# Fitting a nanobody to the acidic and apolar surfaces of HicB

This site on HicB, an antitoxin from a bacterial type II toxin-antitoxin system, poses a mixed chemical problem. Clustered carboxylates need polar partners, a strand offers backbone hydrogen bonds, and the neighboring helical surface presents apolar groups to bury. One nanobody has to accommodate all three.

Every structure and outcome here comes from prediction, with nothing measured in an assay.

Target sequence: MSSTTTNGIAQTHHKTSAKRKPEESLLVSNYNFTVVFTPAEEGGYTVTCPVLPGLVTEGDTLREAREMAREAITGYLEVLMKHGQPLPEKKSRVRTEQIEIKVMAAA

Starting nanobody: EVQLVESGGGLVQPGGSLRLSCAASGFTISSSRISWVRQAPGKGLEWIGRILRDGGTEYNPSLKSLVTISRDNSKNTLYLQMNSLRAEDTATYYCARGLFEFELLGVLYAGASYWGQGTTVTVSS

Modelled complex:
Amino acid sequence: MSSTTTNGIAQTHHKTSAKRKPEESLLVSNYNFTVVFTPAEEGGYTVTCPVLPGLVTEGDTLREAREMAREAITGYLEVLMKHGQPLPEKKSRVRTEQIEIKVMAAA
Amino acid sequence: EVQLVESGGGLVQPGGSLRLSCAASGFTISSSRISWVRQAPGKGLEWIGRILRDGGTEYNPSLKSLVTISRDNSKNTLYLQMNSLRAEDTATYYCARGLFEFELLGVLYAGASYWGQGTTVTVSS
């Protein structure tokens, strides 16, 4: 995965836990996103999310990749909310299918 | 508890070299991709490069000739060697695990689930 470049403005999130937080609204929204896990050649997974273009994250195991995806998607939504942008639909409209293809090979 | 602690920063003259360290605890450093990133005063984050689980390295093309990433698995420590330093290399340097990125509204955002407090490098004549 190509990482953060110098051509844009980068924003970082480095806290893994917070002891103190300002009080916030109690409104809760639940979202379901389809994510795609792609095994890396050296081990671990790269994760993308079809309805959130440009989002990429990774994890050392499938479990960690899932956790990293949750964090990245949360950050994506937070940026949308901070800039007053439309949020994606709460239910993903992405479908996944397996399609069998038979290929004629020269014998 | 996963922790990353950067060290080795300081004041260096232009043209000088410096090696930064990132001591990891709470996980085995060779089980993860770990990146070096930096932030100059008043600027956004700039990705420097990363080490892969198998020991391979990848670099920001604009910095590739100036930096080398390595690790010592027996010390659970990642290193960043920097050479031919210039004033524009003045920044706080961080190592990071669990890097993610996305682009919104023409802005590239990047973050990490774990990173340290950073170590400051000042290049001044």
């Amino acid at each position: 995965m190509s990482s953060t470049t110098t051509n844009g403005i980068a924003q970082t999130h480095h806290k893994t836990s917070a002891k103190r937080k300002p009080e916030e609204s109690l409104l809760v929204s639940n979202y379901n996103f389809t994510v795609v896990f792609t095994p890396a050649e050296e081990g671990g997974y790269t994760v993308t999310c079809p309805v959130l273009p440009g989002l990429v994250t990774e994890g050392d195991t499938l479990r960690e990749a899932r956790e990293m995806a949750r964090e990245a998607i949360t950050g994506y939504l937070e940026v949308l909310m901070k800039h007053g942008q439309p949020l994606p639909e709460k239910k993903s409209r992405v479908r996944t299918e397996q399609i069998e293809i038979k290929v004629m090979a020269a014998a | 508890e996963v922790q990353l602690v950067e060290s080795g920063g300081g004041l260096v003259q232009p043209g000088g070299s410096l090696r930064l360290s990132c001591a990891a605890s709470g996980f085995t450093i060779s089980s993860s991709r770990i990146s070096w990133v930096r932030q100059a005063p008043g600027k956004g984050l700039e990705w420097i490069g990363r080490i892969l689980r198998d020991g391979g390295t990848e670099y920001n093309p604009s910095l590739k000739s100036l930096v080398t990433i390595s690790r010592d698995n027996s010390k659970n420590t990642l290193y960043l060697q920097m050479n031919s330093l210039r004033a524009e290399d003045t920044a706080t340097y961080y190592c990071a695990r669990g890097l993610f990125e996305f682009e919104l509204l023409g802005v590239l955002y990047a973050g990490a689930s774990y990173w340290g407090q950073g170590t400051t490098v000042t290049v001044s004549s």

Numbering runs sequentially along each chain, without an antibody scheme. Residues belong to the binder unless marked as the target's. The starting nanobody is the first running best.

## 1. Y109S

Tyr109 in CDR3 rests against target Gln11 and Val79. The calculation is indifferent to the mutation, and tyrosine stays. Ser109 only grazes target Thr12, His14 and Val79 in a shifted pose, suggesting that the ring is dispensable.

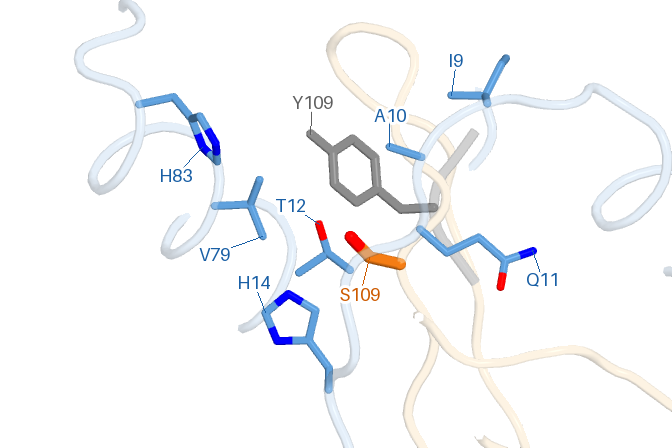
Y109S near target Gln11 and Val79, with the old side chain gray, the new one orange and target residues blue. In every panel, a dashed line is a polar contact in that particular model; some don't hold up in repeat predictions, and the text doesn't count them.

## 2. D54N and S113A

Asp54 in CDR2 lies against target Glu42, while Ser113 in CDR3 touches target Met68 and hydrogen-bonds to target Glu71. The pair is favored by the calculation and becomes the running best.

Both positions keep their packing partners, but the serine's hydrogen bond goes. The pose shifts, bringing Phe100 onto target Met68. Asparagine may relieve repulsion between carboxylates, and alanine may suit the apolar methionine, but their effects cannot be separated.

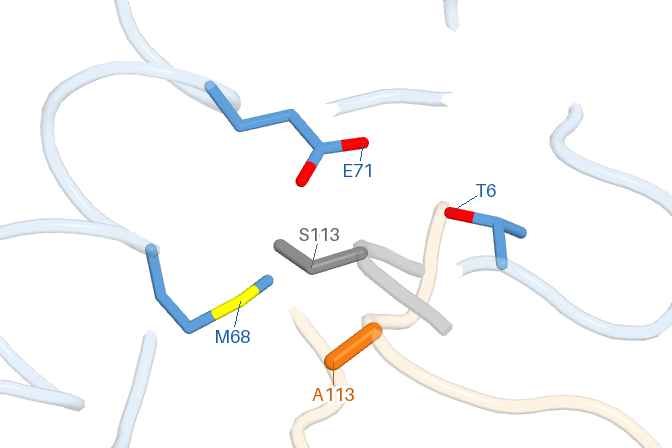
S113A beside target Met68 and Glu71.

## 3. Y114H

Tyr114 in CDR3 has no persistent target contact in the running best. Predicted binding is about the same, and the mutation is set aside. His114 also finds no steady partner, which probably explains the indifference.

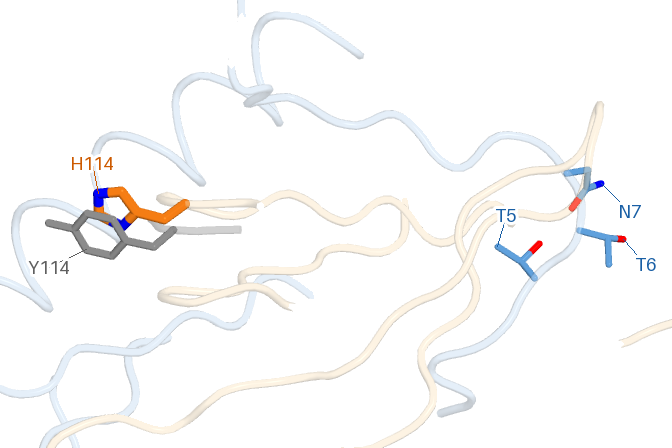
Y114H with target Thr5, Thr6 and Asn7.

## 4. L52N and R53T

In CDR2, Leu52 leans on target Glu42. Arg53 forms salt bridges with target Glu42 and Asp60 and hydrogen-bonds to the backbone of target Gly43 and Gly59. The design is predicted to bind more weakly and is dropped. It has no reliable placement, so lost packing and charge pairing remain only possible causes.

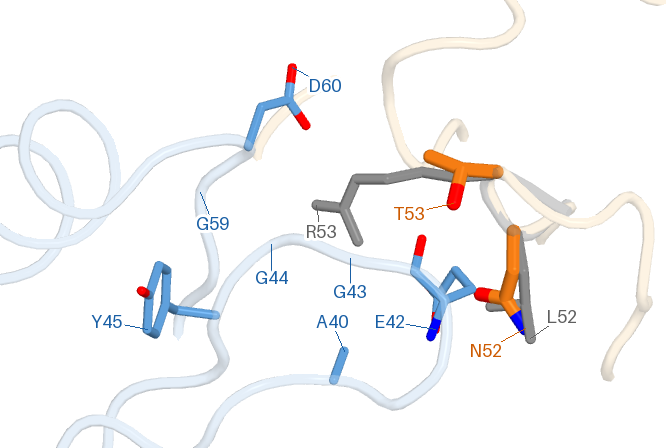
L52N and R53T overlaid on the earlier pose, near target Glu42, Gly43 and Asp60.

## 5. N54H

Asn54 sits against target Glu42. Histidine is strongly disfavored, and asparagine stays. The calculation settles on no dependable binding mode; the ring may be too bulky beside this target loop.

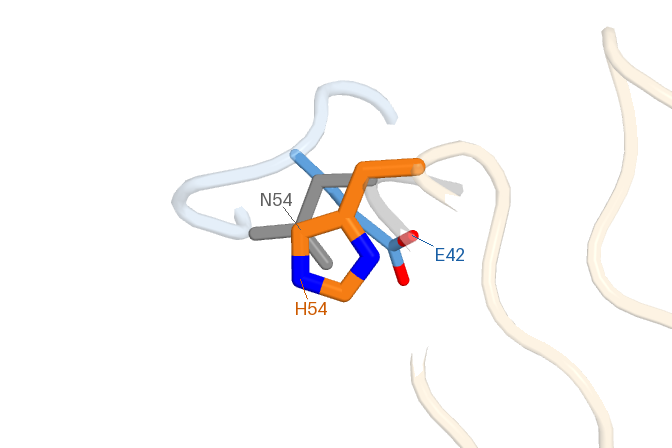
N54H beside target Glu42.

## 6. S32N

Ser32 in CDR1 hydrogen-bonds to target Asp60. The design is predicted to bind much more weakly and is discarded. Its pose is uncertain. An amide can also donate a hydrogen bond, but its longer reach may not fit the spacing that suits serine.

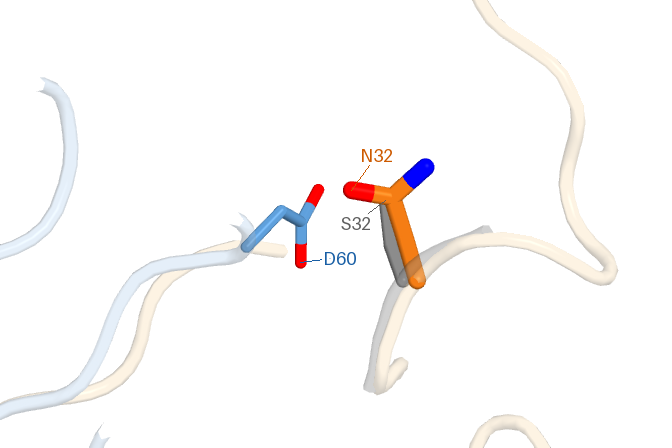
S32N overlaid on the earlier pose, beside target Asp60.

## 7. E101P and A110I

In CDR3, Glu101 and Ala110 make backbone hydrogen bonds with target Val56 and Thr12, respectively. The calculation disfavors the pair, and neither is kept. No trustworthy pose emerges. Proline lacks a backbone NH and could disturb strand pairing, while isoleucine could crowd its neighbors.

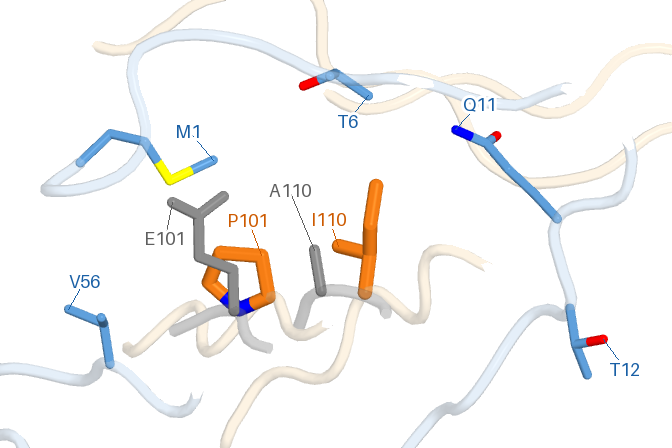
E101P and A110I with target Thr12 and Val56.

## 8. G111Q

Gly111 in CDR3 just brushes target Thr12. Predicted binding weakens, so glycine remains. Gln111 makes the same marginal contact, while the pose moves and Phe100 leaves target Met68. The loop may depend on glycine's backbone freedom.

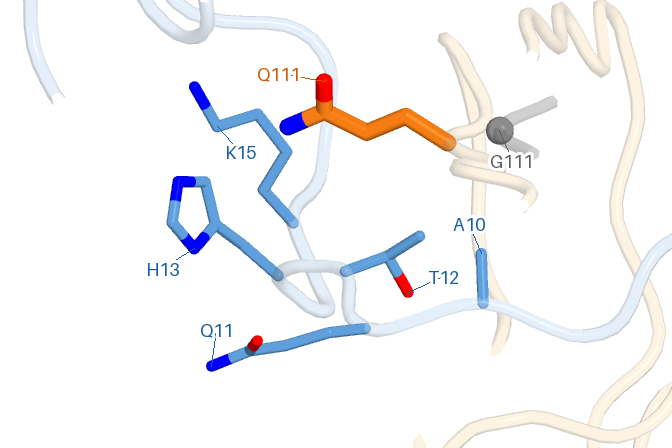
G111Q near target Gln11, Thr12 and His13.

## 9. R53V and A110S

Arg53 pairs its charge with target Glu42 and Asp60, and Ala110 bonds to the backbone of target Thr12. The design comes out level with the running best and is not adopted.

Val53 rests on target Asp60, and Ser110 makes only glancing contacts. In the shifted pose, Ser32 switches from target Asp60 to target Glu64, and Arg33 gains hydrogen bonds with target Gly43 and Asp60. This rearrangement may offset the lost salt bridges, including one from Arg97.

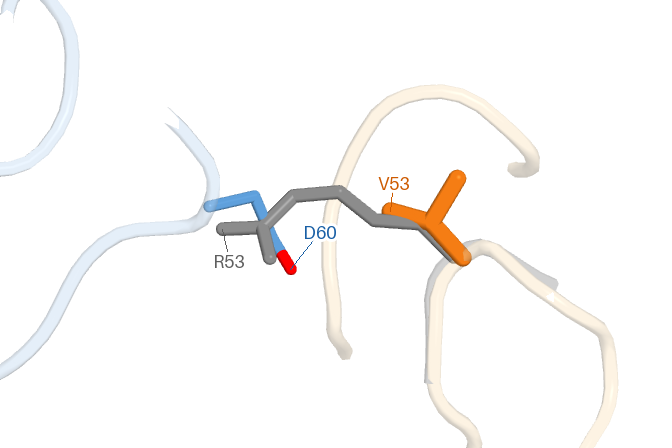
R53V beside target Asp60, with the old binder overlaid on the new pose.

## 10. S32T

Ser32 offers its hydroxyl to target Asp60. Threonine is strongly disfavored and is not kept. The complex cannot be modelled with confidence. Since the hydroxyl survives, the added methyl may crowd the site or turn that group away.

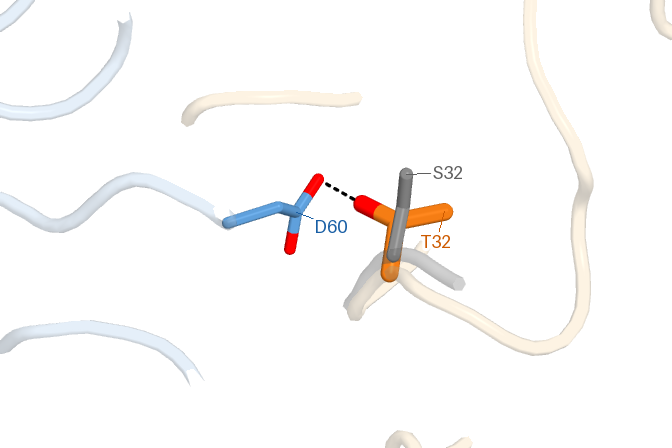
S32T beside target Asp60.

## 11. S32G and Y114R

Ser32 bonds to target Asp60, whereas Tyr114 lacks a stable partner. Predicted binding is far weaker, and the running best stands. The binding geometry is unresolved. Losing the serine hydroxyl is a plausible cause, although the arginine could contribute.

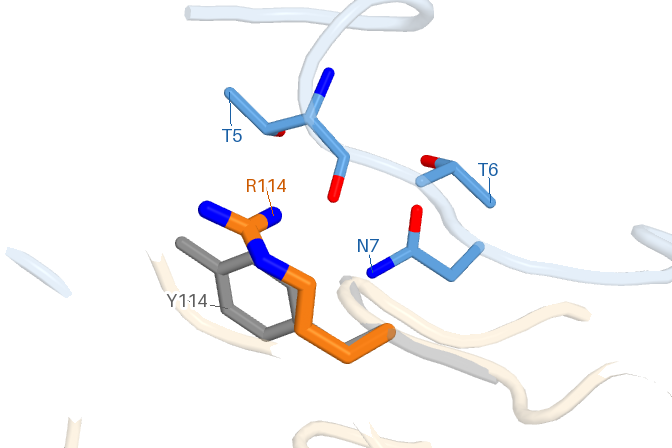
Y114R overlaid on the earlier pose, near target Thr5, Thr6 and Asn7.

## 12. F100V

Phe100 in CDR3 contacts target Thr57, Met68 and Ala72, between strand and helix. The calculation shows no clear preference, so valine is not carried forward. Val100 loses the methionine contact, while Leu99 gains a backbone hydrogen bond to target Thr57, perhaps in compensation.

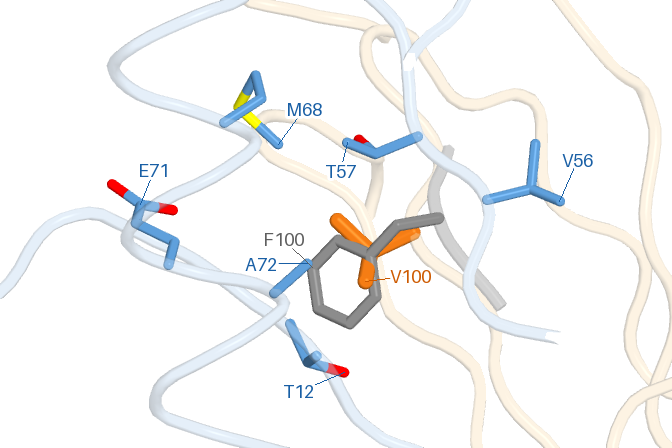
F100V among target Thr57, Met68 and Ala72.

## 13. N54R

Asn54 touches target Glu42. Arginine is strongly disfavored, leaving the running best unchanged. Despite the prospect of a salt bridge, no convincing pose forms. Together with histidine, this suggests that compact size matters more here than opposite charge.

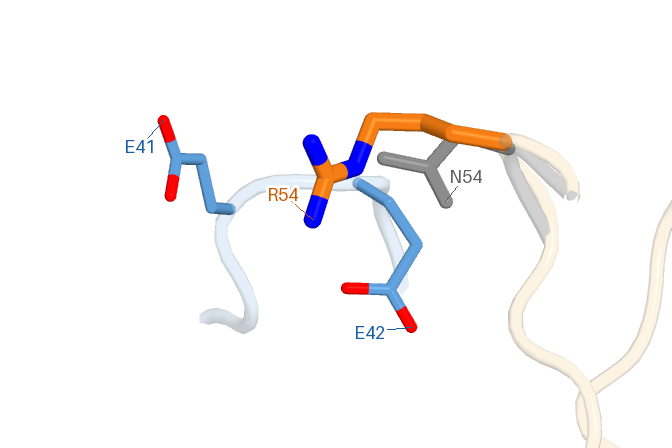
N54R overlaid on the earlier pose, near target Glu41 and Glu42.

## 14. F102W

Phe102 in CDR3 nestles among target Leu55, Gly75, Tyr76 and Val79. The design is predicted to bind more weakly, and phenylalanine stays. Trp102 retains these partners and adds target Ala72, so the contacts do not explain the result. The larger ring may fit with some strain.

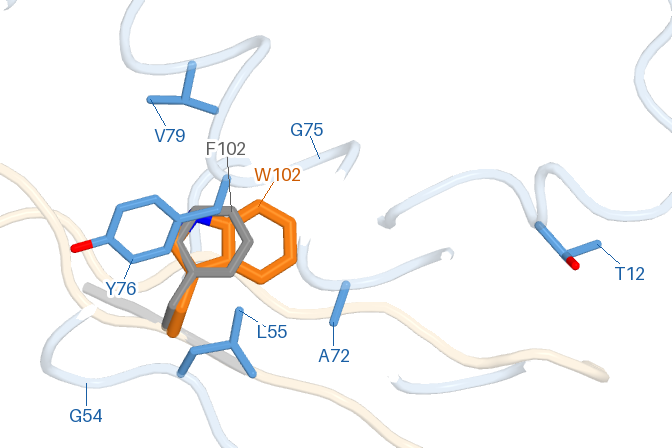
F102W among target Leu55, Ala72, Gly75, Tyr76 and Val79.

## 15. L99Y

Leu99 in CDR3 skims the strand at target Val56, Thr57 and Glu58. The design is predicted to bind more tightly and becomes the running best. The pose shifts, and Tyr99 forms hydrogen bonds with target Glu58, including a backbone-to-backbone link. The benefit may come from better alignment of the main chains more than from contact by the ring.

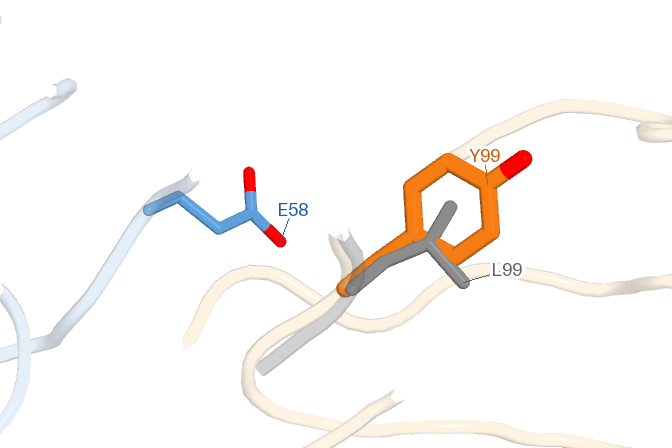
L99Y beside target Glu58.

## 16. F102P and Y109D

Phe102 covers target Leu55, Gly75, Tyr76 and Val79, and Tyr109 also touches that valine. The calculation strongly disfavors the pair, which is dropped. No pose is well defined. Proline removes a ring and constrains the loop, while aspartate brings charge to an apolar surface; either could be costly.

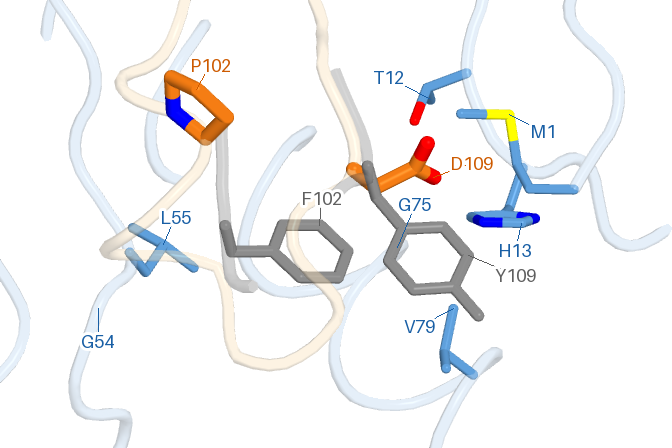
F102P and Y109D overlaid on the earlier pose, near target Leu55, Gly75 and Val79.

## 17. F100W

Phe100 now touches target Thr12, Thr57, Met68, Glu71 and Ala72. Tryptophan is favored by the calculation and joins the running best.

Trp100 keeps all these partners except target Thr12. As the pose adjusts, Tyr99 loses a hydrogen bond to target Glu58 but retains the backbone pairing. No new partner explains the gain, though the broader indole may fill the space between strand and helix more fully.

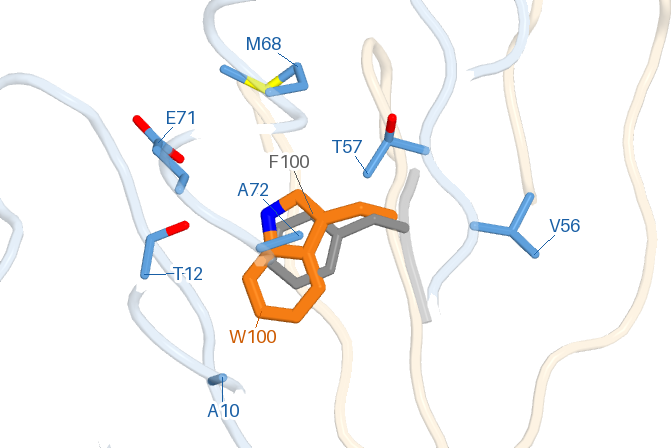
F100W among target Thr57, Met68, Glu71 and Ala72.

## 18. S32F

Ser32 still hydrogen-bonds to target Asp60. The design is predicted to bind far more weakly, and serine stays. Phe32 presses against that aspartate in a shifted pose, and Arg97 loses its salt bridge to it. The ring probably covers the carboxylate while depriving it of polar partners.

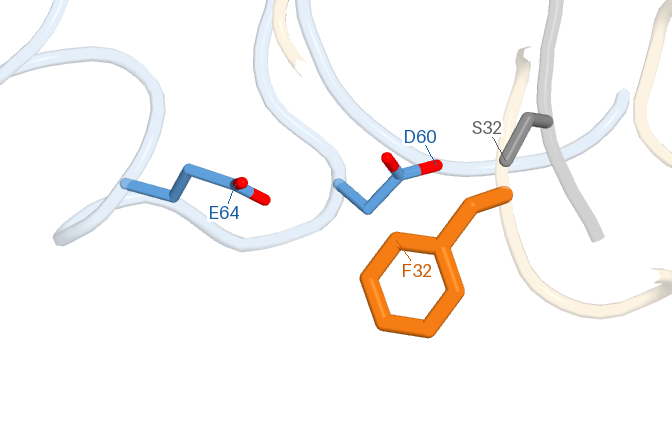
S32F near target Asp60 and Glu64.

## 19. Y109F

Tyr109 lies against target Val79. Predicted binding is essentially unchanged, and tyrosine is retained. Phe109 keeps that contact and reaches target Ser3 as the pose shifts, so the hydroxyl appears unnecessary.

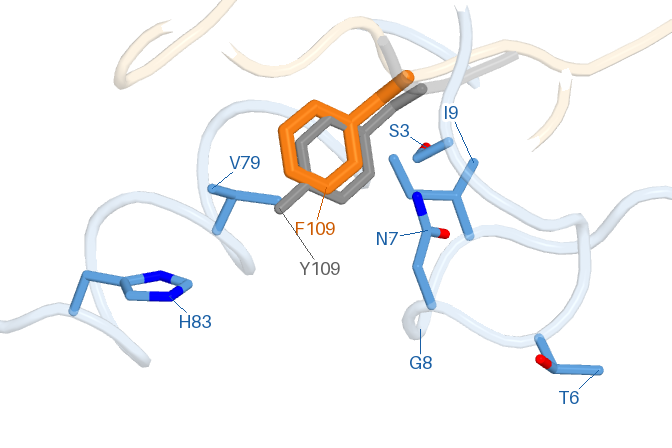
Y109F near target Ser3 and Val79.

## What the predictions favor

The overall best is design 17, carrying D54N, L99Y, F100W and S113A. It is predicted to bind much more tightly than the start, with moderate confidence in the modelled interface.

Final nanobody: EVQLVESGGGLVQPGGSLRLSCAASGFTISSSRISWVRQAPGKGLEWIGRILRNGGTEYNPSLKSLVTISRDNSKNTLYLQMNSLRAEDTATYYCARGYWEFELLGVLYAGAAYWGQGTTVTVSS

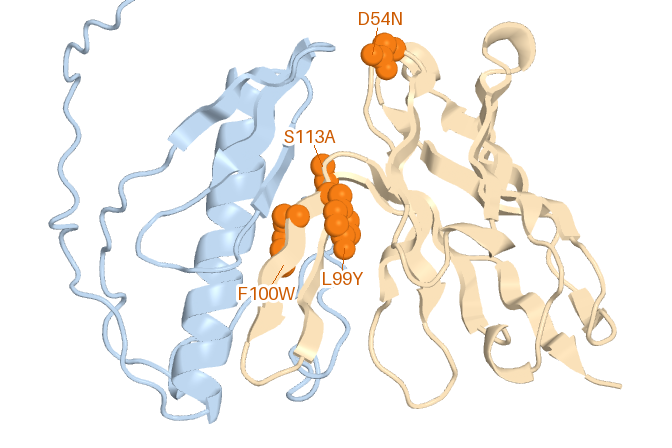
The final complex, with the target pale blue, the binder pale orange and side chains that differ from the start as orange spheres.

At the acidic patch, the predictions favor compact polar residues alongside arginines. Ser32 bonds to target Asp60, and neutral Asn54 sits beside target Glu42. Salt bridges join Arg33 to target Glu42 and Glu58, Arg50 to target Glu58, and Arg97 to target Asp60 and Glu64, although no mutation tests these arginines.

Along the strand and helix, they favor backbone pairing flanked by apolar packing. Tyr99 and Glu101 pair with target Glu58 and Val56. Tryptophan is preferred at position 100 and phenylalanine at 102, while the untested Leu104 and Leu105 extend the contact toward target Leu80 and His83. Position 109 tolerates serine or phenylalanine, and 114 tolerates histidine.

The predictions argue against replacing Ser32, even with threonine, and against enlarging Asn54, Phe102 or Gly111. Proline at 101 or 102 and the polar pair Asn52 and Thr53 also look best avoided, though that evidence comes only from combined mutations.